Mutating a minibinder against 6-pyruvoyl tetrahydrobiopterin synthase

The starting design was a 94-residue minibinder modelled against 6-pyruvoyl tetrahydrobiopterin synthase. All structures and binding changes described here are computational predictions, not experimental observations.

Target sequence: MSPRSARLARLSRSVTFSACHRLHSKSLSDEENLKLFGKCNNPNGHGHNYKVVVTVRGEIDPVSGMVMNLTDLKEYMQAAIVEPLDHKNLDKDVPYFSEVVSTTENVAVFIWDNLQKLLPQGVLHKVEVQETEQNVVVYKGEETIVK

Starting design: VEVTTTTFTVTDADGDVFHVTAVYQEDENDPDETYTTYYWREEGGDEELSVPVYDDDAVLIADNDDDDGEYPYLNPRNRATIDAIIDAYEALQQ

Modelled complex:
């Protein structure tokens, strides 16, 4: 029977932000955009109240008993999520989305990339973005390896 | 979603007996991740505590917003008990 040298732990925090956007691809015709995105292609745009849950995972620090300080994580989430996205038009105010369609999936990737710049490698486990009760995306920084 | 419930007892090194219910289920928004929530109470006691443990062996030590409540694994007094509970459950699965 081998004792564990350190147990893995998770901690999660969430934030909300409000933003508007239009689902529109510069690579498609107007007809193709309308067919693909439907009501979400309305040139006047539409808005959501997004909820983002960030999960970090790592070994427990024997002194603090935590993977990282919860206040630090909340501050990183303000910088990586709220500051760049809240009360913005995603397509017009966020340079990343000037060429990338602002789908929930791409919002999750954007948030992941921002958080990964602030967090030690290997600590960021999951970003969950809820655009509506019915549209939730989970991103873990992995790409699917197609066989 | 599949849920499996197992009950058992654990006796620690001090001879204290704990009654455990382990509930296995899928994560609601991420069904590729499963976890077991352990509910336990010391025999003769009236406090029930719980802790989720994920399939990669990670213990949830904090979740959600502005929760300043205590999570059991953050208390060093509970860690040995929780580790013993997990080990006992894993032994039952063999």
């Amino acid at each position: 029977m081998s004792p564990r040298s350190a147990r893995l732990a998770r901690l999660s925090r969430s934030v909300t932000f409000s933003a508007c956007h239009r689902l529109h691809s510069k690579s498609l015709s107007d007809e193709e955009n309308l067919k693909l995105f439907g009501k979400c292609n309305n040139p006047n745009g539409h808005g959501h109240n997004y909820k983002v849950v960030v999960t970090v995972r790592g070994e427990i620090d024997p002194v603090s008993g935590m993977v990282m300080n919860l206040t630090d994580l909340k501050e990183y989430m303000q910088a990586a999520i709220v500051e760049p996205l809240d009360h913005k038009n995603l397509d017009k105010d966020v340079p990343y989305f000037s060429e990338v369609v602002s789908t929930t999936e791409n919002v999750a990737v954007f948030i992941w990339d921002n958080l990964q710049k602030l967090l030690p490698q290997g600590v960021l486990h999951k970003v969950e973005v809820q655009e509506t009760e019915q549209n939730v995306v989970v991103y873990k920084g992995e790409e699917t390896i197609v066989k | 979603v599949e849920v499996t419930t197992t009950t058992f007892t654990v006796t620690d090194a001090d001879g204290d007996v704990f009654h455990v219910t382990a509930v296995y289920q899928e994560d609601e928004n991420d069904p590729d991740e499963t976890y077991t929530t352990y509910y336990w109470r010391e025999e003769g006691g009236d406090e029930e505590l719980s802790v989720p443990v994920y399939d990669d062996d990670a213990v949830l030590i904090a979740d959600n917003d502005d929760d300043d409540g205590e999570y059991p694994y953050l208390n060093p007094r509970n860690r040995a008990t929780i580790d013993a509970i997990i080990d006992a459950y894993e032994a039952l699965q063999q």

The binder's fifth strand and the following loop lay alongside a target strand, with binder Val59, Ile61 and Ala62 forming backbone hydrogen bonds to the stretch from target Leu8 to Ser12. Around this pairing, the binder's acidic Asp30, Glu33, Asp56 and Asp83 formed salt bridges with target arginines and lysines. Each variant was made from, and compared with, the best design so far, called the baseline.

1. Ala62→Tyr and Ile86→Ser were introduced together. Binder Ala62 touched target Leu70 and paired with target Ser12, while Ile86, in the binder's helix, grazed target Arg7. Predicted binding improved, and this variant became the baseline. Tyr62 kept the same partners, Ser86 stayed peripheral, and binder Asp57 gained a backbone hydrogen bond to target Arg7. The ring may have covered Leu70 better than a methyl group could, although neither mutation was tested alone.

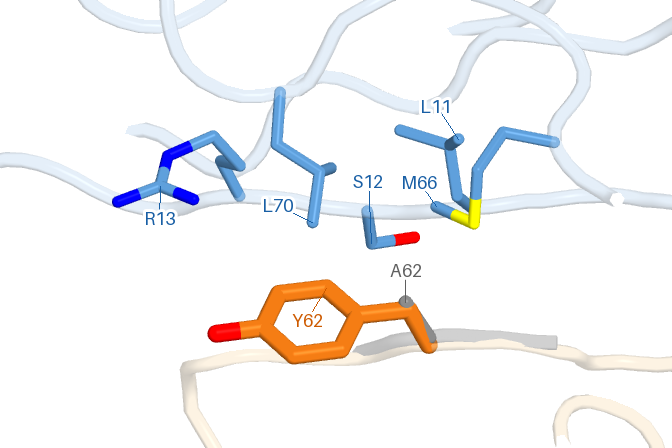
Ala62→Tyr, with the old side chain in gray, the new one in orange, and target residues including Ser12, Arg13 and Leu70 in blue. Only one of the repeated predictions is pictured each time, with dashes for its possible hydrogen bonds; some don't hold up in repeat predictions, and the text doesn't count them.

2. Glu33→Met was paired with Tyr62→Gly. From a binder loop, Glu33 formed salt bridges with target Arg10, Lys126 and Lys140, while Tyr62 rested against target Leu70. The variant's predicted affinity sank far below the baseline, and it was dropped. No reliable bound arrangement emerged. Removing a charge from a basic patch and replacing a ring with flexible glycine could both have contributed.

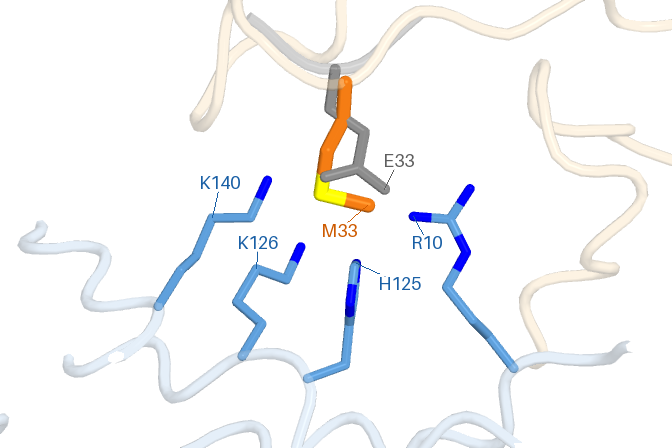
Glu33→Met beside target Arg10, His125, Lys126 and Lys140.

3. Tyr54→Trp changed a residue on the binder's fourth strand that lay against target Arg10. Carrying this mutation, the binder was improved in predicted binding, and Trp54 joined the baseline. Its partner was still Arg10. Arginine's flat, charged end stacks well on aromatic rings, and the larger indole probably offered it a better surface.

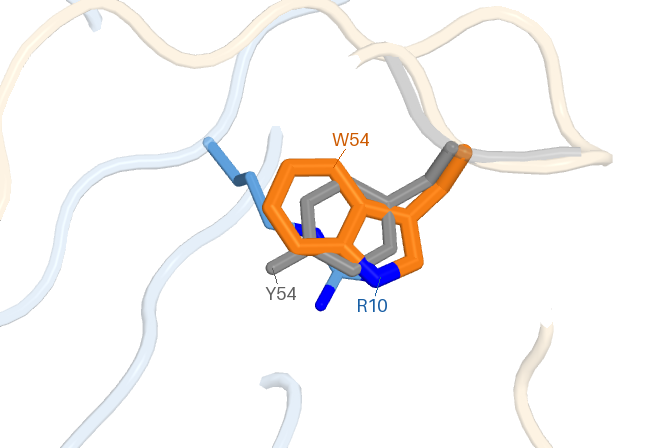
Tyr54→Trp beside target Arg10.

4. Trp54→Tyr and Tyr62→Ala restored the starting residues at these positions. Trp54 had touched target Arg10, and Tyr62 target Arg13 and Leu70. Introducing the pair was predicted to lower binding, so the baseline stood. Tyr54 still met Arg10, while Ala62 kept only its backbone bond to target Ser12. Undoing the tryptophan gain presumably cost something, and uncovering Arg13 and Leu70 may have added to it.

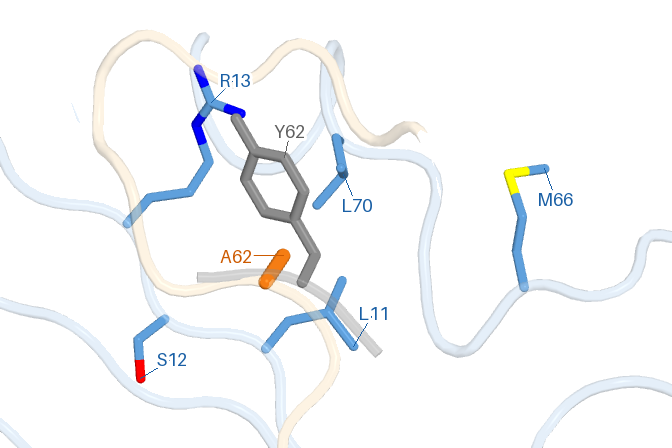
Tyr62→Ala near target Ser12, Arg13 and Leu70.

5. Ile61→Leu came with Ser86→Ile. Binder Ile61 sat against target Ala9, Leu11 and Met66, whereas Ser86 only brushed target Arg7. Benchmarked against the baseline, the variant ranked higher for predicted binding, and both mutations were carried forward. Leu61 kept its backbone bond to target Arg10 and reached target Ile60 in place of Met66. Ile86 remained marginal, and binder Asp57 lost its bonds to Arg7. Leucine's shape may have suited this hydrophobic patch better, but its effect was not isolated.

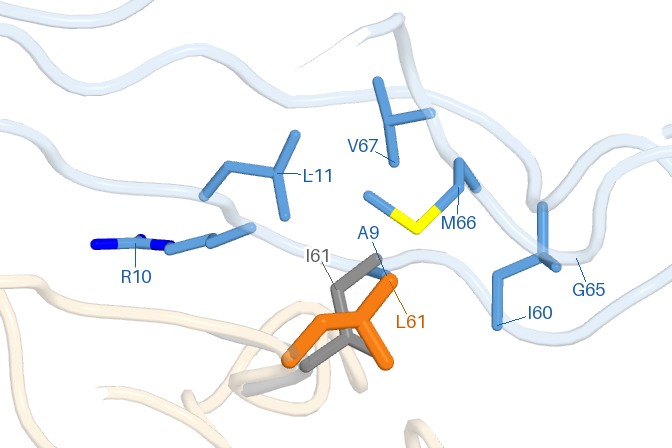
Ile61→Leu among target Ala9, Leu11, Ile60 and Met66.

6. Ala58→Pro was combined with Leu74→Phe. Ala58, on the binder's fifth strand, nestled among target Leu8, Ala9, Arg10 and Arg57, and the loop residue Leu74 touched target Met66. Modelled binding deteriorated sharply, and neither mutation was kept. The binder could not be placed with confidence. Proline lacks a backbone amide hydrogen and may have distorted the pairing strand, though crowding by phenylalanine was also possible.

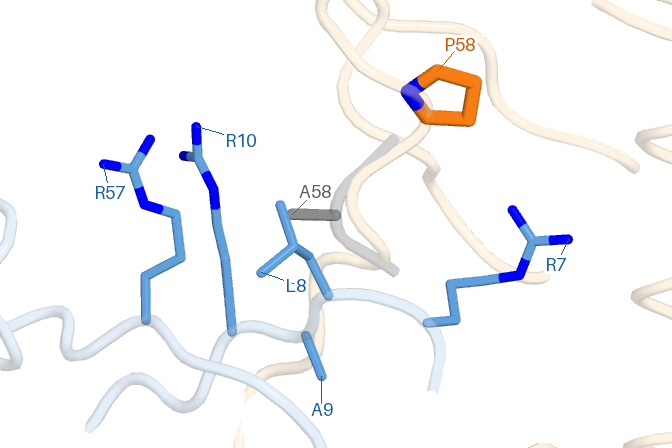
Ala58→Pro, overlaid on the earlier design's pose, near target Leu8, Ala9, Arg10 and Arg57.

7. Trp54→Ala removed the ring that lay against target Arg10. The variant's computed affinity fell far below the baseline, so tryptophan stayed. Ala54 scarcely reached Arg10, binder Ala58 lost contact with target Arg10 and Arg57, and binder Asp56 switched its salt bridge from Arg57 to Arg10. The order of tryptophan, then tyrosine, with alanine faring poorly, suggested that a broad aromatic face mattered here.

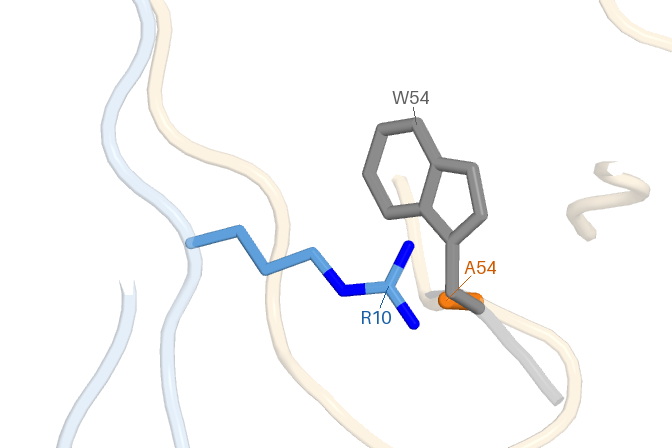
Trp54→Ala beside target Arg10.

8. Tyr62→Gln put a flexible polar side chain where the ring had touched target Arg13 and Leu70. With glutamine, the binder was impaired in predicted binding, and the baseline was retained. Gln62 preserved the Leu70 contact and the backbone bond to target Ser12 but no longer met Arg13. Its narrower side chain probably could not cover both Leu70 and Arg13.

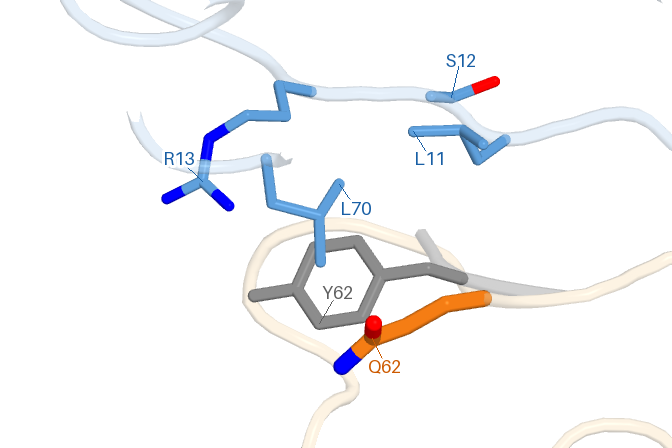
Tyr62→Gln with target Leu11, Ser12, Arg13 and Leu70.

9. Trp54→Tyr was joined by Asp57→Gly. Trp54 leaned on target Arg10, while Asp57, on the binder's fifth strand, made only glancing contact with target Arg7 and Leu8. Introducing both was predicted to lower binding greatly, and they were discarded. Tyr54 still touched Arg10, but binder Ala58 and Leu60 lost it, and binder Val59 lost target Ala9. Glycine may have loosened the strand, compounding the cost of the smaller ring.

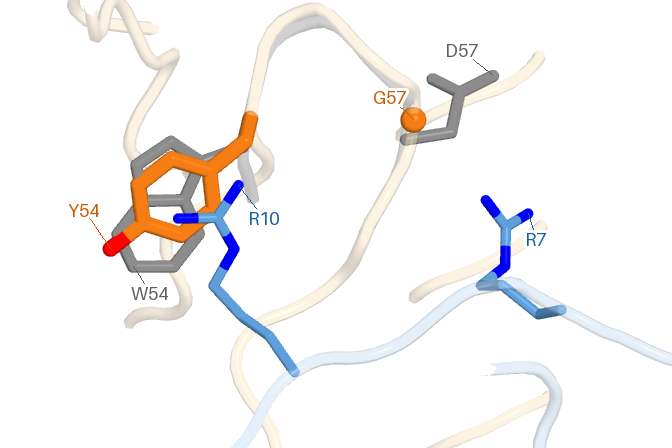
Trp54→Tyr and Asp57→Gly with target Arg7 and Arg10.

10. Asp27→Gln and Asp32→Tyr altered binder loop residues that lay just within reach of target Lys126 and Lys140, respectively. Against the baseline, the variant ranked far lower for predicted binding and was set aside. It gave no dependable model of the complex, and the faint original contacts did not explain so large a loss. One possibility was that the loop's overall negative charge helped attract the lysines.

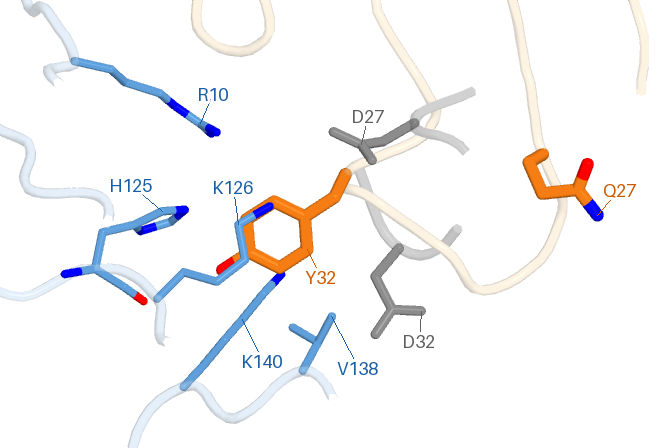
Asp27→Gln and Asp32→Tyr, overlaid on the earlier design's pose, near target Lys126, Val138 and Lys140.

11. Ala58→Met and Val59→Trp enlarged neighbours on the pairing strand. Ala58 adjoined target Leu8 to Arg10 and Arg57, while Val59 touched target Arg7 and Ala9 and bonded to the backbone of target Leu8 and Arg10. Predicted binding deteriorated severely, leaving the baseline in place. No trustworthy placement was found. There was probably too little room for this much bulk where the strands met, though either mutation could have been responsible.

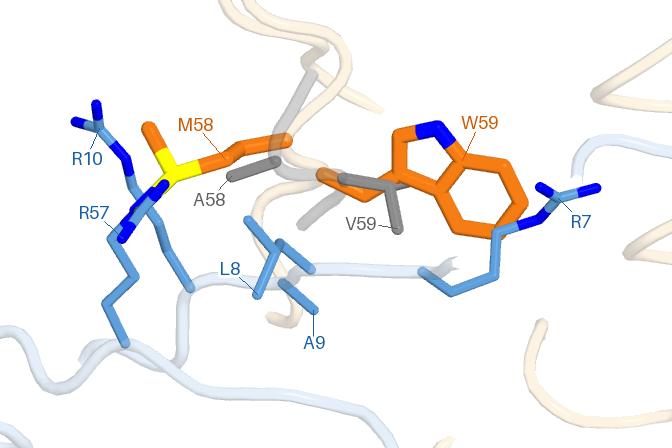
Ala58→Met and Val59→Trp along target Arg7 to Arg10, with Arg57.

12. Asp65→Glu lengthened a binder loop residue that formed a salt bridge with target Lys51. The variant's expected affinity stayed about level with the baseline, and aspartate was retained. Glu65 kept the bridge and added a hydrogen bond to target Ser14, along with close contact to both residues. Either acid apparently served, with the new contacts perhaps offset by the cost of ordering a longer side chain.

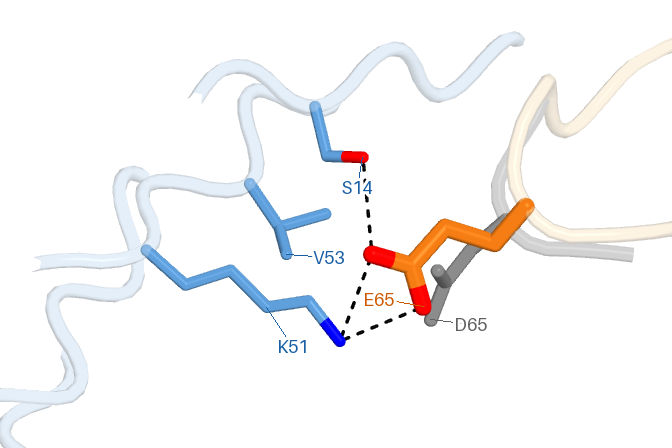
Asp65→Glu near target Ser14, Lys51 and Val53.

13. Ala58→Tyr was tried with Asn64→Leu. Ala58 lay against the target strand and target Arg57, while the loop residue Asn64 touched target Arg13 and hydrogen-bonded to target Ser12 and Ser14. Carrying both, the binder was greatly impaired in modelled binding, and neither was adopted. Tyr58 kept alanine's partners, but binder Asp56 lost its salt bridge to Arg57. Leu64 reached target Leu70 and gave up the Ser14 bonds, which passed to binder Asp65. Crowding at binder position 58, loss of the polar amide at 64, or both may have been to blame.

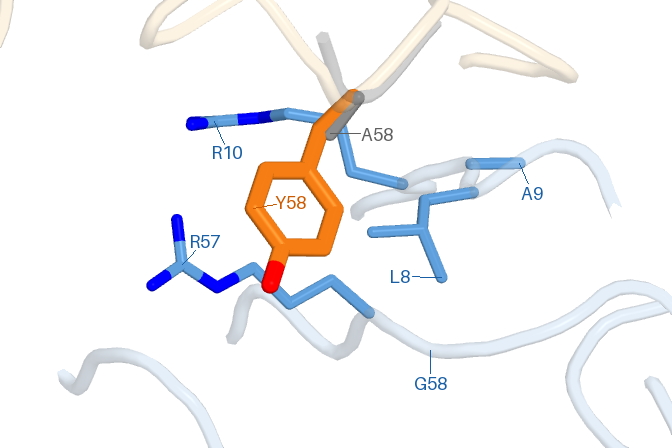
Ala58→Tyr beside target Leu8, Ala9, Arg10 and Arg57.

14. Tyr62→Leu exchanged the ring touching target Arg13 and Leu70 for a branched hydrophobic group. Introducing it lowered computed binding, so tyrosine remained. Like glutamine, leucine held on to target Ser12 and Leu70 but missed Arg13, and binder Asn64 lost that arginine too. Hydrophobicity alone seemed insufficient, pointing to the reach or flat face of the ring.

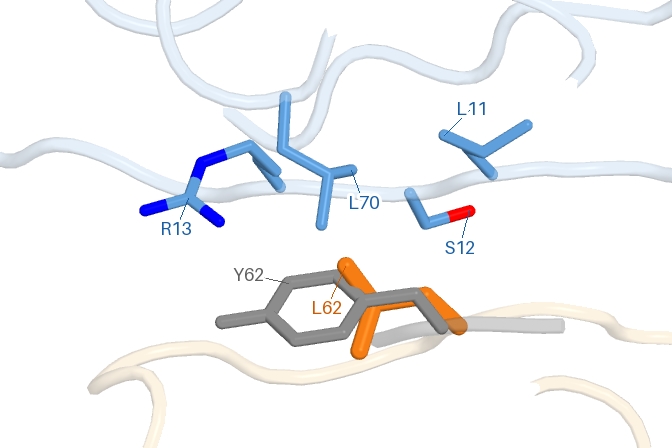
Tyr62→Leu with target Leu11, Ser12, Arg13 and Leu70.

15. Leu61→Arg and Tyr62→Thr changed adjacent loop residues. Leu61 contacted target Ala9, Leu11 and Ile60, and Tyr62 spanned target Arg13 and Leu70. Compared with the baseline, the variant ranked much lower for predicted binding and was not kept. Its position on the target was uncertain. A charge forced into a hydrophobic patch on an already basic surface was a plausible cause, as was losing the ring.

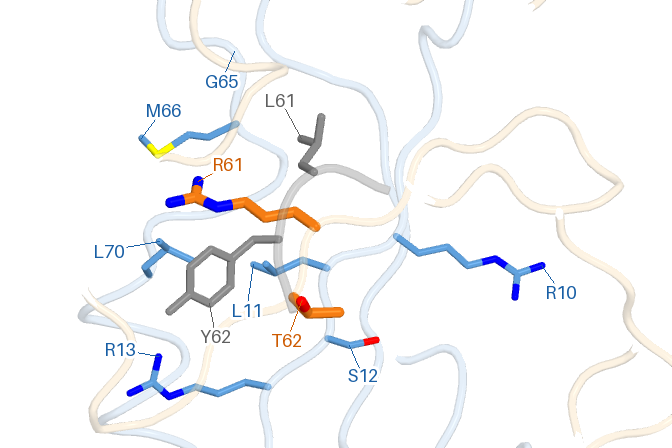
Leu61→Arg and Tyr62→Thr near target Leu11, Arg13, Met66 and Leu70.

16. Asp30→Tyr accompanied Tyr62→Arg. The binder loop residue Asp30 formed salt bridges with target Lys126 and Lys140 and touched target Val138, while Tyr62 covered target Arg13 and Leu70. Predicted binding deteriorated steeply, and the baseline held. Tyr30 hydrogen-bonded to target Glu128 but could not replace the salt bridges, and Arg62 kept Leu70 without meeting Arg13. Both mutations made the binder less negative, which probably suited this basic surface poorly.

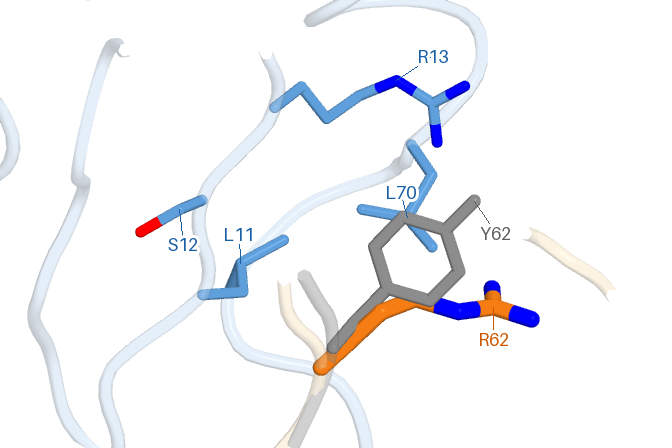
Tyr62→Arg with target Leu11, Ser12, Arg13 and Leu70.

17. Asp57→Val and Ala58→Val placed branched side chains on the fifth strand. Asp57 had skimmed target Arg7 and Leu8, and Ala58 had fitted against target Leu8 to Arg10 and Arg57. The variant's predicted affinity sank far below the baseline, and it was dropped. Val57 took over most of Ala58's contacts, while Val58 took Val59's backbone bonds to target Leu8 and Arg10. The strand appeared to have slipped by one residue, probably moving its side chains away from their preferred partners.

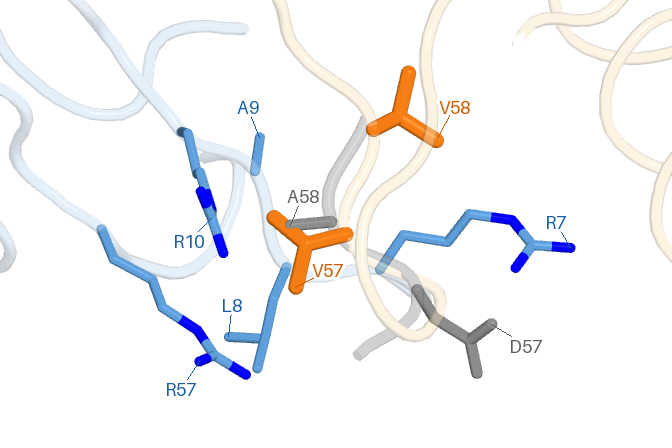
Asp57→Val and Ala58→Val along target Arg7 to Arg10, with Arg57.

The best design overall was variant 5, which differed from the start by Tyr54→Trp, Ile61→Leu and Ala62→Tyr, position 86 having returned to isoleucine. It was predicted to bind far better than the starting design, and its interface was modelled with confidence.

Final design: VEVTTTTFTVTDADGDVFHVTAVYQEDENDPDETYTTYYWREEGGDEELSVPVWDDDAVLLYDNDDDDGEYPYLNPRNRATIDAIIDAYEALQQ

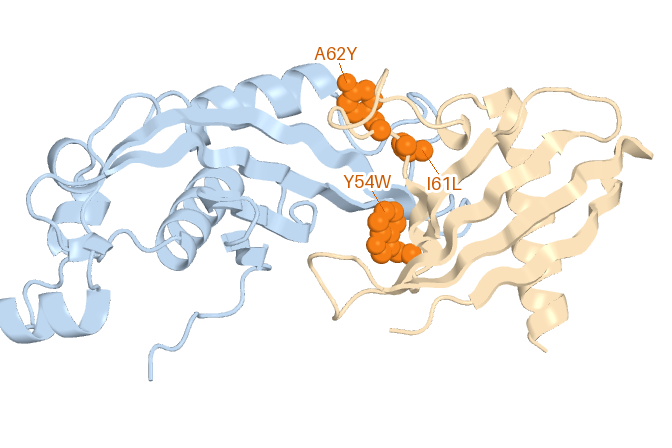
The whole final complex, with the target in pale blue, the binder in pale orange, and side chains that differ from the start as orange spheres.

For this target, the predictions favored a binder whose residues 59 to 64 paired with the backbone of target Leu8 to Ser12. The clearest side-chain preferences were aromatic: tryptophan at binder position 54 against target Arg10, and tyrosine at 62 across target Arg13 and Leu70. Combined mutations suggested, less firmly, a small alanine at 58, valine at 59, a hydrophobic leucine at 61 and a polar asparagine at 64. They also supported an acidic binder loop around Asp30 and Glu33, facing target Lys126 and Lys140. Binder position 65 accepted either acid opposite target Lys51. The predictions argued against giving up either aromatic ring, removing the loop's negative charge, adding arginine at 61 or 62, or putting proline, glycine or extra bulk into the pairing strand.